# Interface replacements in a minibinder against a Xanthomonas DUF4189 domain-containing protein

Target sequence: MSAPPPRPTGEWIKTWVAIVNADSTQEAWASSRMLSKEQAEDDALDQCRVAGYKGCTVTFTYRNQCVAISSPSSGATQGGIAGRADLAKAKSAAVGICKKNGGSGCSVIYSECSEPVFKKF

Starting 70-residue minibinder: VHSLFDPLFDSNGNPVSDAEMRRRLRAMSREDLDRLRVALAASLARGGMSPELTAHYEAALEIASEIARQ

This is the structural model for those sequences.
Amino acid sequence: MSAPPPRPTGEWIKTWVAIVNADSTQEAWASSRMLSKEQAEDDALDQCRVAGYKGCTVTFTYRNQCVAISSPSSGATQGGIAGRADLAKAKSAAVGICKKNGGSGCSVIYSECSEPVFKKF
Amino acid sequence: VHSLFDPLFDSNGNPVSDAEMRRRLRAMSREDLDRLRVALAASLARGGMSPELTAHYEAALEIASEIARQ
């Protein structure tokens, strides 16, 4: 006779990140490990708006997956942002976007694979 | 602090040295450091910055990423 299984004390929740840009600044804003898409987007938008910028816009949102960000060697053209289940695929996709935008010397400048957050009941 | 990018510049708006940057970024919470790394990369990917500002953001991202691995 075995003991009854322990009751779960929480759950693992995939998390969201949103990226916001604004019209007249070279800054960007990002949320961190939010529990929903809306929370992630609202958090990053609020940061931008509190800073006093106009045209705060969500430009990329991703959930608990691998993301890669690329840029060209000069910065004269836009780089790429891509999310994929696999890190290598995310990197390849991001570089591909950078090249499609006309970039030379495209390379990955940031990548990560997000982990879920444990949320207690 | 009005912006996660504030540590990158002194009170006159001039880029700080890499040594000062490292000190300032080490004082950030891990959550804020992670937010800054994504934001820096997003700005670099957006482009449209002077070569000087681009290089400064690149250095900041490298330093922030080094700290995040510690």

Binder helix 2 lies on a β-strand surface that includes target I19, A28, A30, I69, I109 and Y110. The binder's N-terminal loop meets target E27, and helix 3 reaches target Q26 and I109. All structures and binding effects here come from computation, not experiment. Each mutant is compared with its parent, the best design so far.

## Helix 2 and its flanking contacts

Introducing A41L into the binder greatly decreases its predicted affinity. In helix 2, A41 nestles against target I69, I109 and Y110, whereas the mutant cannot be placed reliably. This hydrophobic patch probably has room for a methyl group but not for leucine.

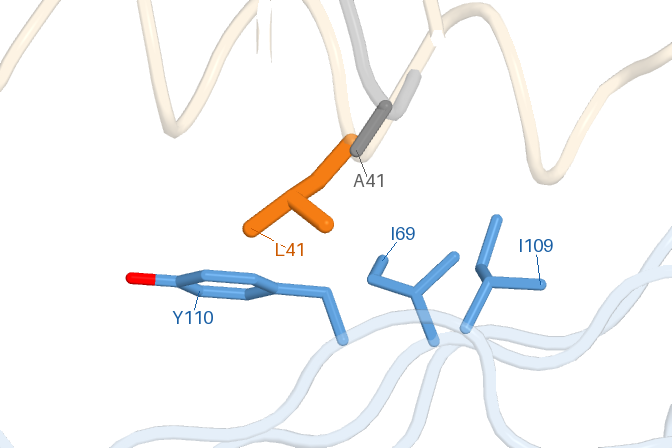
A41L with target I69, I109 and Y110, showing the old side chain in gray, the new one in orange and target residues in blue. Here and below, any dashes link polar atoms that lie close in one sampled model; the text goes by what most predictions agree on, which may be fewer bonds.

S3N is expected to leave binding about as it is. The loop serine hydrogen-bonds to target E27, while asparagine only grazes target W29 and A51. Binder R35 also trades its salt bridge with target D43 for hydrogen bonds, suggesting that these polar contacts are exchangeable. The parent is kept.

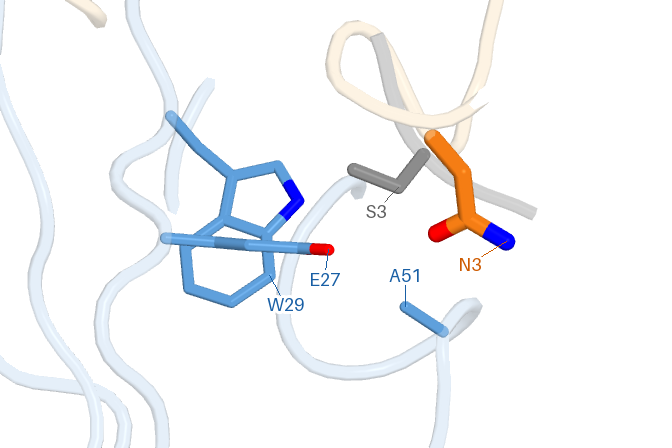
S3N with target E27, W29 and A51.

For A45V+M49Q+L61M, the prediction is much weaker binding. Binder A45 forms a backbone hydrogen bond with target G79, while M49 and L61 touch target Q26 and I109, respectively. No dependable complex emerges. Branched valine may obstruct the close backbone approach, but its effect is not isolated.

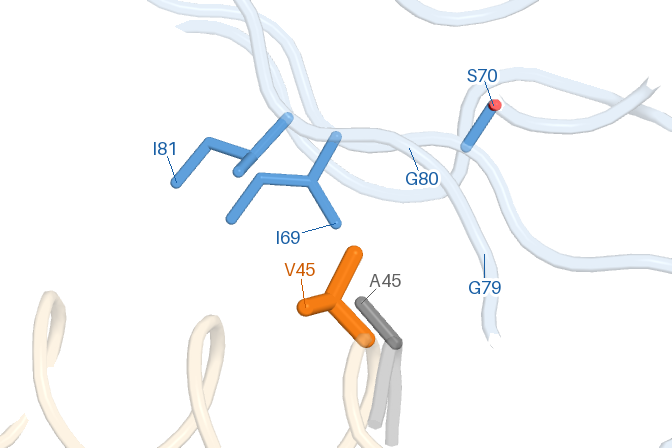
A45V with target I69, S70, G79, G80 and I81.

Computed binding is weaker for R37W. Both side chains rest against target Y110 from helix 2, although binder L53 loses contact with target Q26 in the mutant. The larger ring gains no new partner, and the contacts do not clearly explain the decline.

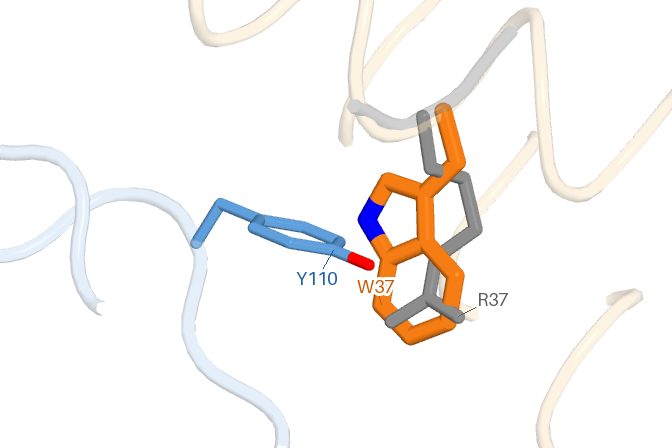
R37W with target Y110.

Versus the parent, F5M+A45V+R46Q is predicted to bind worse. Binder F5 originally covers target E27 and A28, and R46 lies along target N21 while hydrogen-bonding to the target T25 backbone. The mutant's placement is uncertain. Valine may again crowd target G79, and the shorter glutamine may not match arginine's reach.

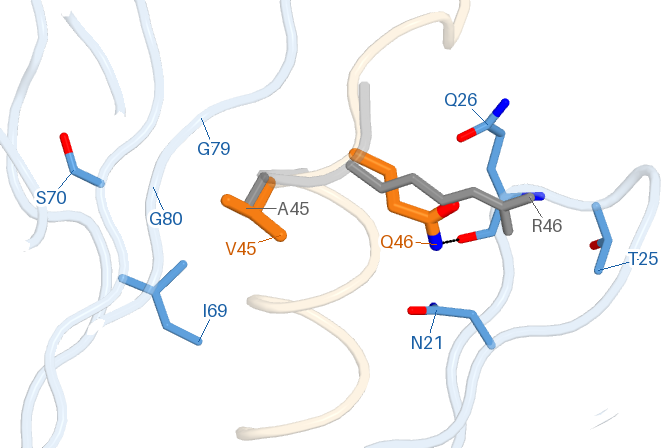
A45V and R46Q with target N21, T25, Q26 and G79.

Introducing E31K+L44I+L61T lowers predicted affinity. In the parent, E31 touches target S32, and the leucines meet target I109 from helices 2 and 3. Without a trustworthy model of the mutant, the charge reversal and the poorer fit of β-branched side chains both remain possible causes.

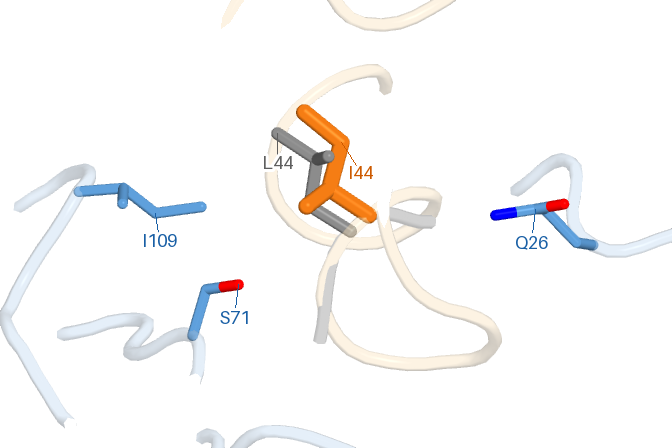
L44I with target Q26, S71 and I109.

A45K+M49L is expected to weaken binding. The mutant has no well-defined bound position. Leucine keeps the binder loop hydrophobic beside target Q26, but lysine adds length and charge where alanine sits against target G79. As with valine, crowding is a plausible explanation.

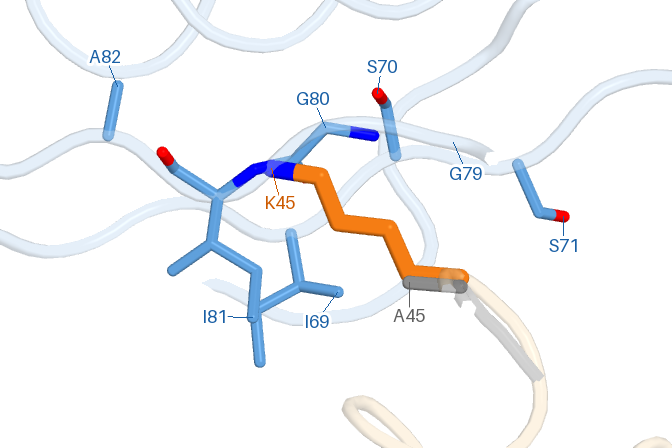
A45K, overlaid on the parent's pose, with target I69, S70, S71 and G79.

The prediction for S3G+A39P+R46A is weaker binding. The binder shifts, G3 and A46 make only glancing contacts in place of hydrogen bonds, and position 39 moves from target A28 to target I19. Proline may distort helix 2, although the lost polar contacts could matter as much. The starting design remains the parent.

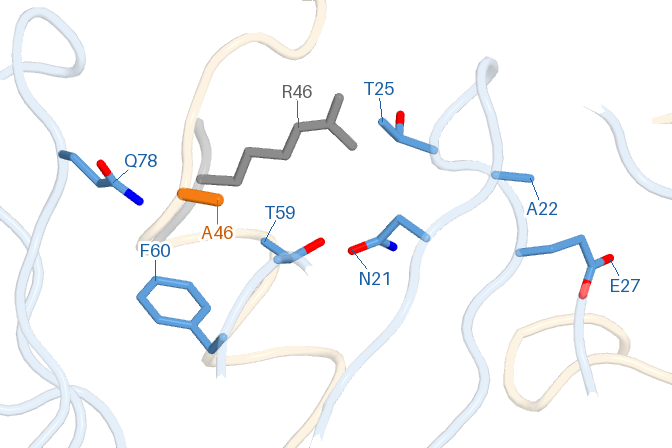
R46A with target N21, T25, T59 and Q78.

Computed binding is tighter for D6R+A39I, which becomes the parent. Where A39 touches target A28, isoleucine extends across target A28, W29 and A30, although binder V38 loses some packing. Loop position 6 has no persistent target contact before or after. Wider hydrophobic coverage may explain the gain, but the charge change could also contribute.

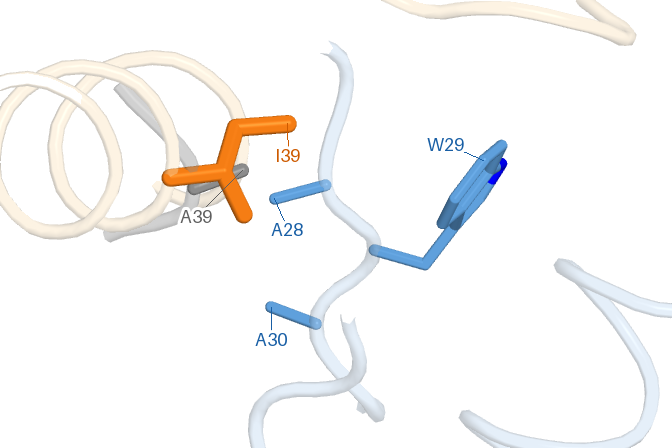
A39I with target A28, W29 and A30.

Versus this parent, R35K+R37L+L61F is predicted to bind far worse. The original side chains meet target S32, Y110 and I109, respectively, and the mutant yields no reliable arrangement. Shortening the arginines or forcing a ring against target I109 could each be responsible.

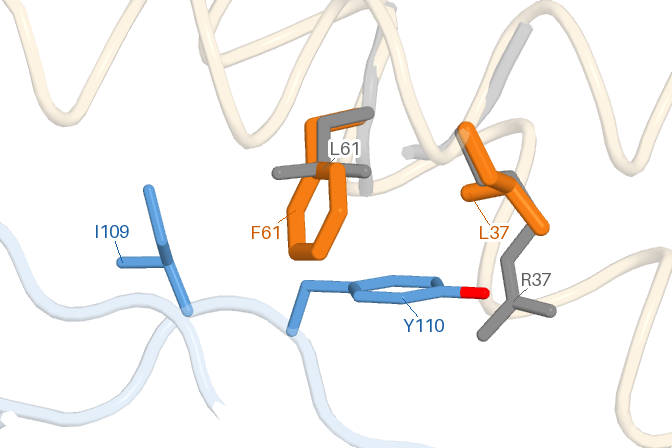
L61F and R37L, overlaid on the parent's pose, with target I109 and Y110.

## The ends of helix 2 and the N-terminal loop

Introducing D34Y+I39A+M49A increases predicted affinity, and the mutant is carried forward. Early in helix 2, D34 only brushes target Y110. Tyrosine instead lies against target V17, S32, R33 and E112 and hydrogen-bonds to target Y62 and E112, apparently filling an unused site. Position 39 returns to alanine, and A49 keeps contact with target Q26, adding a backbone hydrogen bond. This mutant alone cannot apportion the gain.

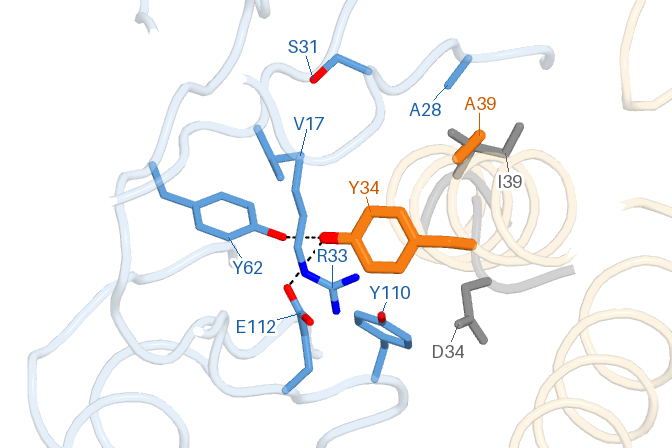
D34Y and I39A with target V17, A28, R33, Y62 and E112.

F5K is expected to improve binding, and it joins the parent. In the N-terminal loop, a ring resting on target E27 gives way to a salt bridge, probably a better match for that acidic side chain. Binder S3 loses its hydrogen bond to the same glutamate, while binder G48 gains a backbone hydrogen bond with target G75.

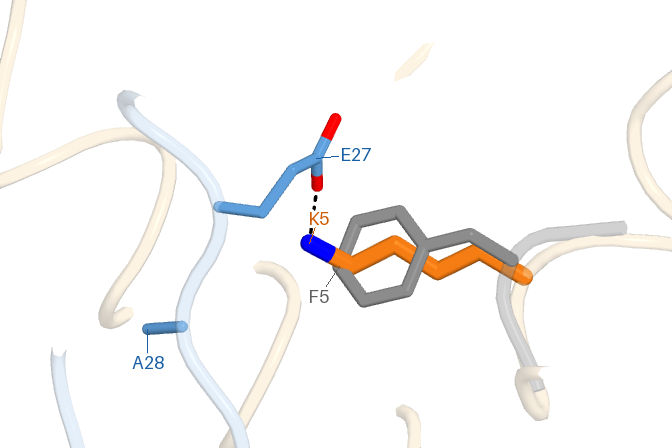
F5K with target E27 and A28.

For Y34Q+R46K+A68D, the prediction is much weaker binding. Binder Q34 hydrogen-bonds to target Y110 and E112 but retains packing only with target R33. Binder K46 keeps contacts resembling arginine's, and position 68 in helix 3 has no lasting target contact. Loss of the ring is the likeliest cause, though it is not isolated here.

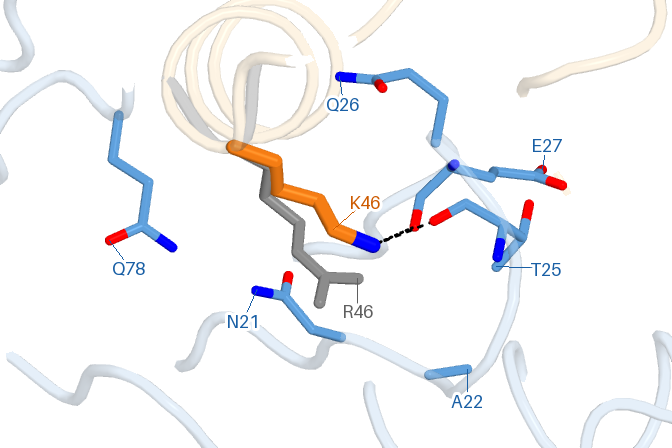
R46K with target N21, A22, T25, Q26 and E27.

Computed binding is far weaker for Y34D alone. Aspartate merely skims target S32 and R33, the binder shifts, and binder E31 and R35 lose contacts with target S32. This reversion isolates the importance of Y34. A short carboxylate probably cannot fill the site and may be repelled by target E112.

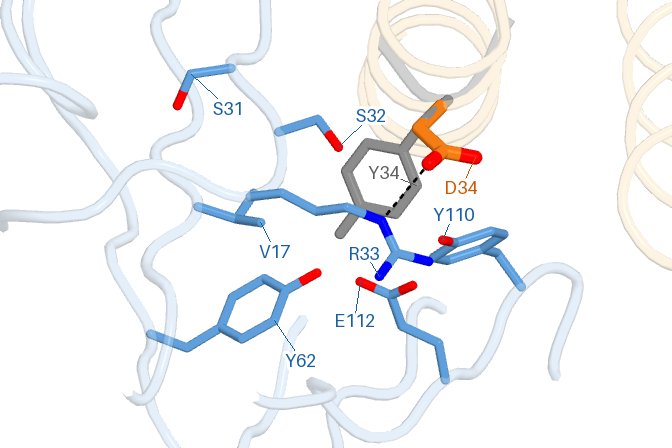
Y34D with target V17, S32, R33, Y62 and E112.

Versus the parent, E31A+Y34R+R46Y is predicted to bind far worse. Binder R34 forms a salt bridge with target E112 and a hydrogen bond with target Y62, but packs less broadly and brings positive charge close to target R33. Binder A31 leaves target S32, and Y46 lacks arginine's hydrogen bonds to the backbone of target A22 and T25. The new salt bridge apparently cannot offset these combined costs.

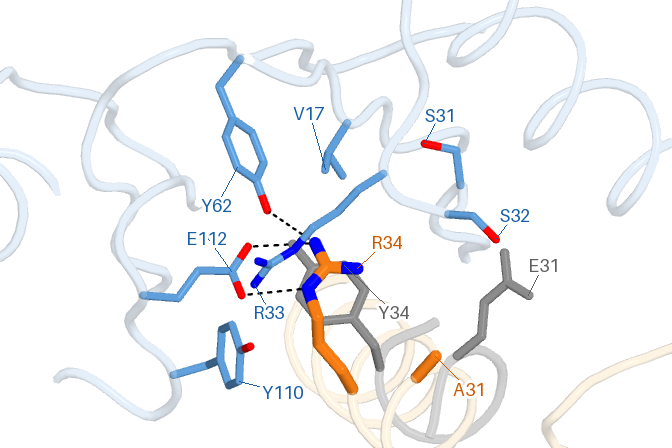
Y34R and E31A with target S32, R33, Y62 and E112.

Introducing K5F+Y34D+R46K greatly decreases predicted affinity. The salt bridge to target E27 and the tyrosine's contacts disappear, while binder K46 still hydrogen-bonds to the backbone of target A22 and T25. The single replacements at positions 5 and 34 suggest that these reversions account for much of the loss.

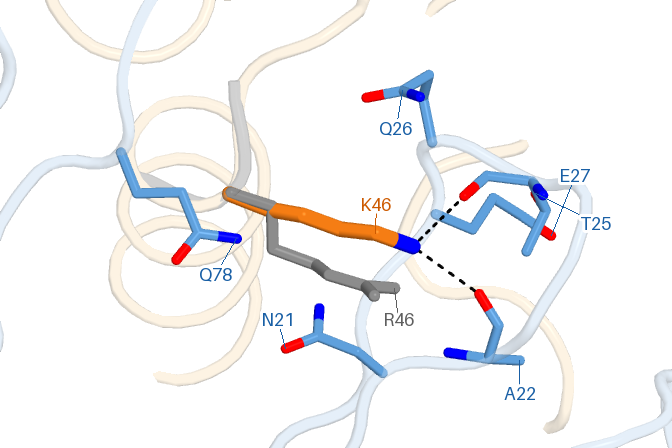
R46K with target N21, A22, T25 and Q26.

## The complete interface

The best design carries F5K+D6R+D34Y+M49A relative to the start. It is predicted to bind far better than the starting design, and its interface is modelled with confidence.

Final sequence: VHSLKRPLFDSNGNPVSDAEMRRRLRAMSREDLYRLRVALAASLARGGASPELTAHYEAALEIASEIARQ

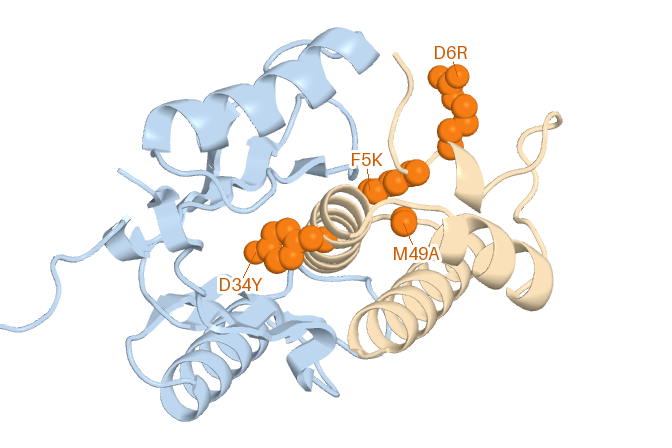
The final complex, with the target in pale blue, the binder in pale orange and side chains that differ from the start as orange spheres.

The predictions most clearly favor tyrosine at binder position 34, combining ring packing with hydrogen bonds to target Y62 and E112, and lysine at position 5, opposite target E27. Along helix 2, they favor alanine at 41 and probably at 45, where the surfaces approach closely. Binder V38, A42, L44 and L61 supply hydrophobic contacts around target I19 and I109, while binder R46 reaches the backbone of a target loop, though none of these is tested alone. Position 39 accommodates alanine or isoleucine, and the separate value of R6 and A49 is unresolved.

The predictions disfavor leucine at binder position 41, tryptophan at 37 and aspartate at 34. With less certainty, since the evidence comes from combined replacements, they also argue against larger side chains at 45, proline at 39, and glutamine or arginine in place of the ring at 34.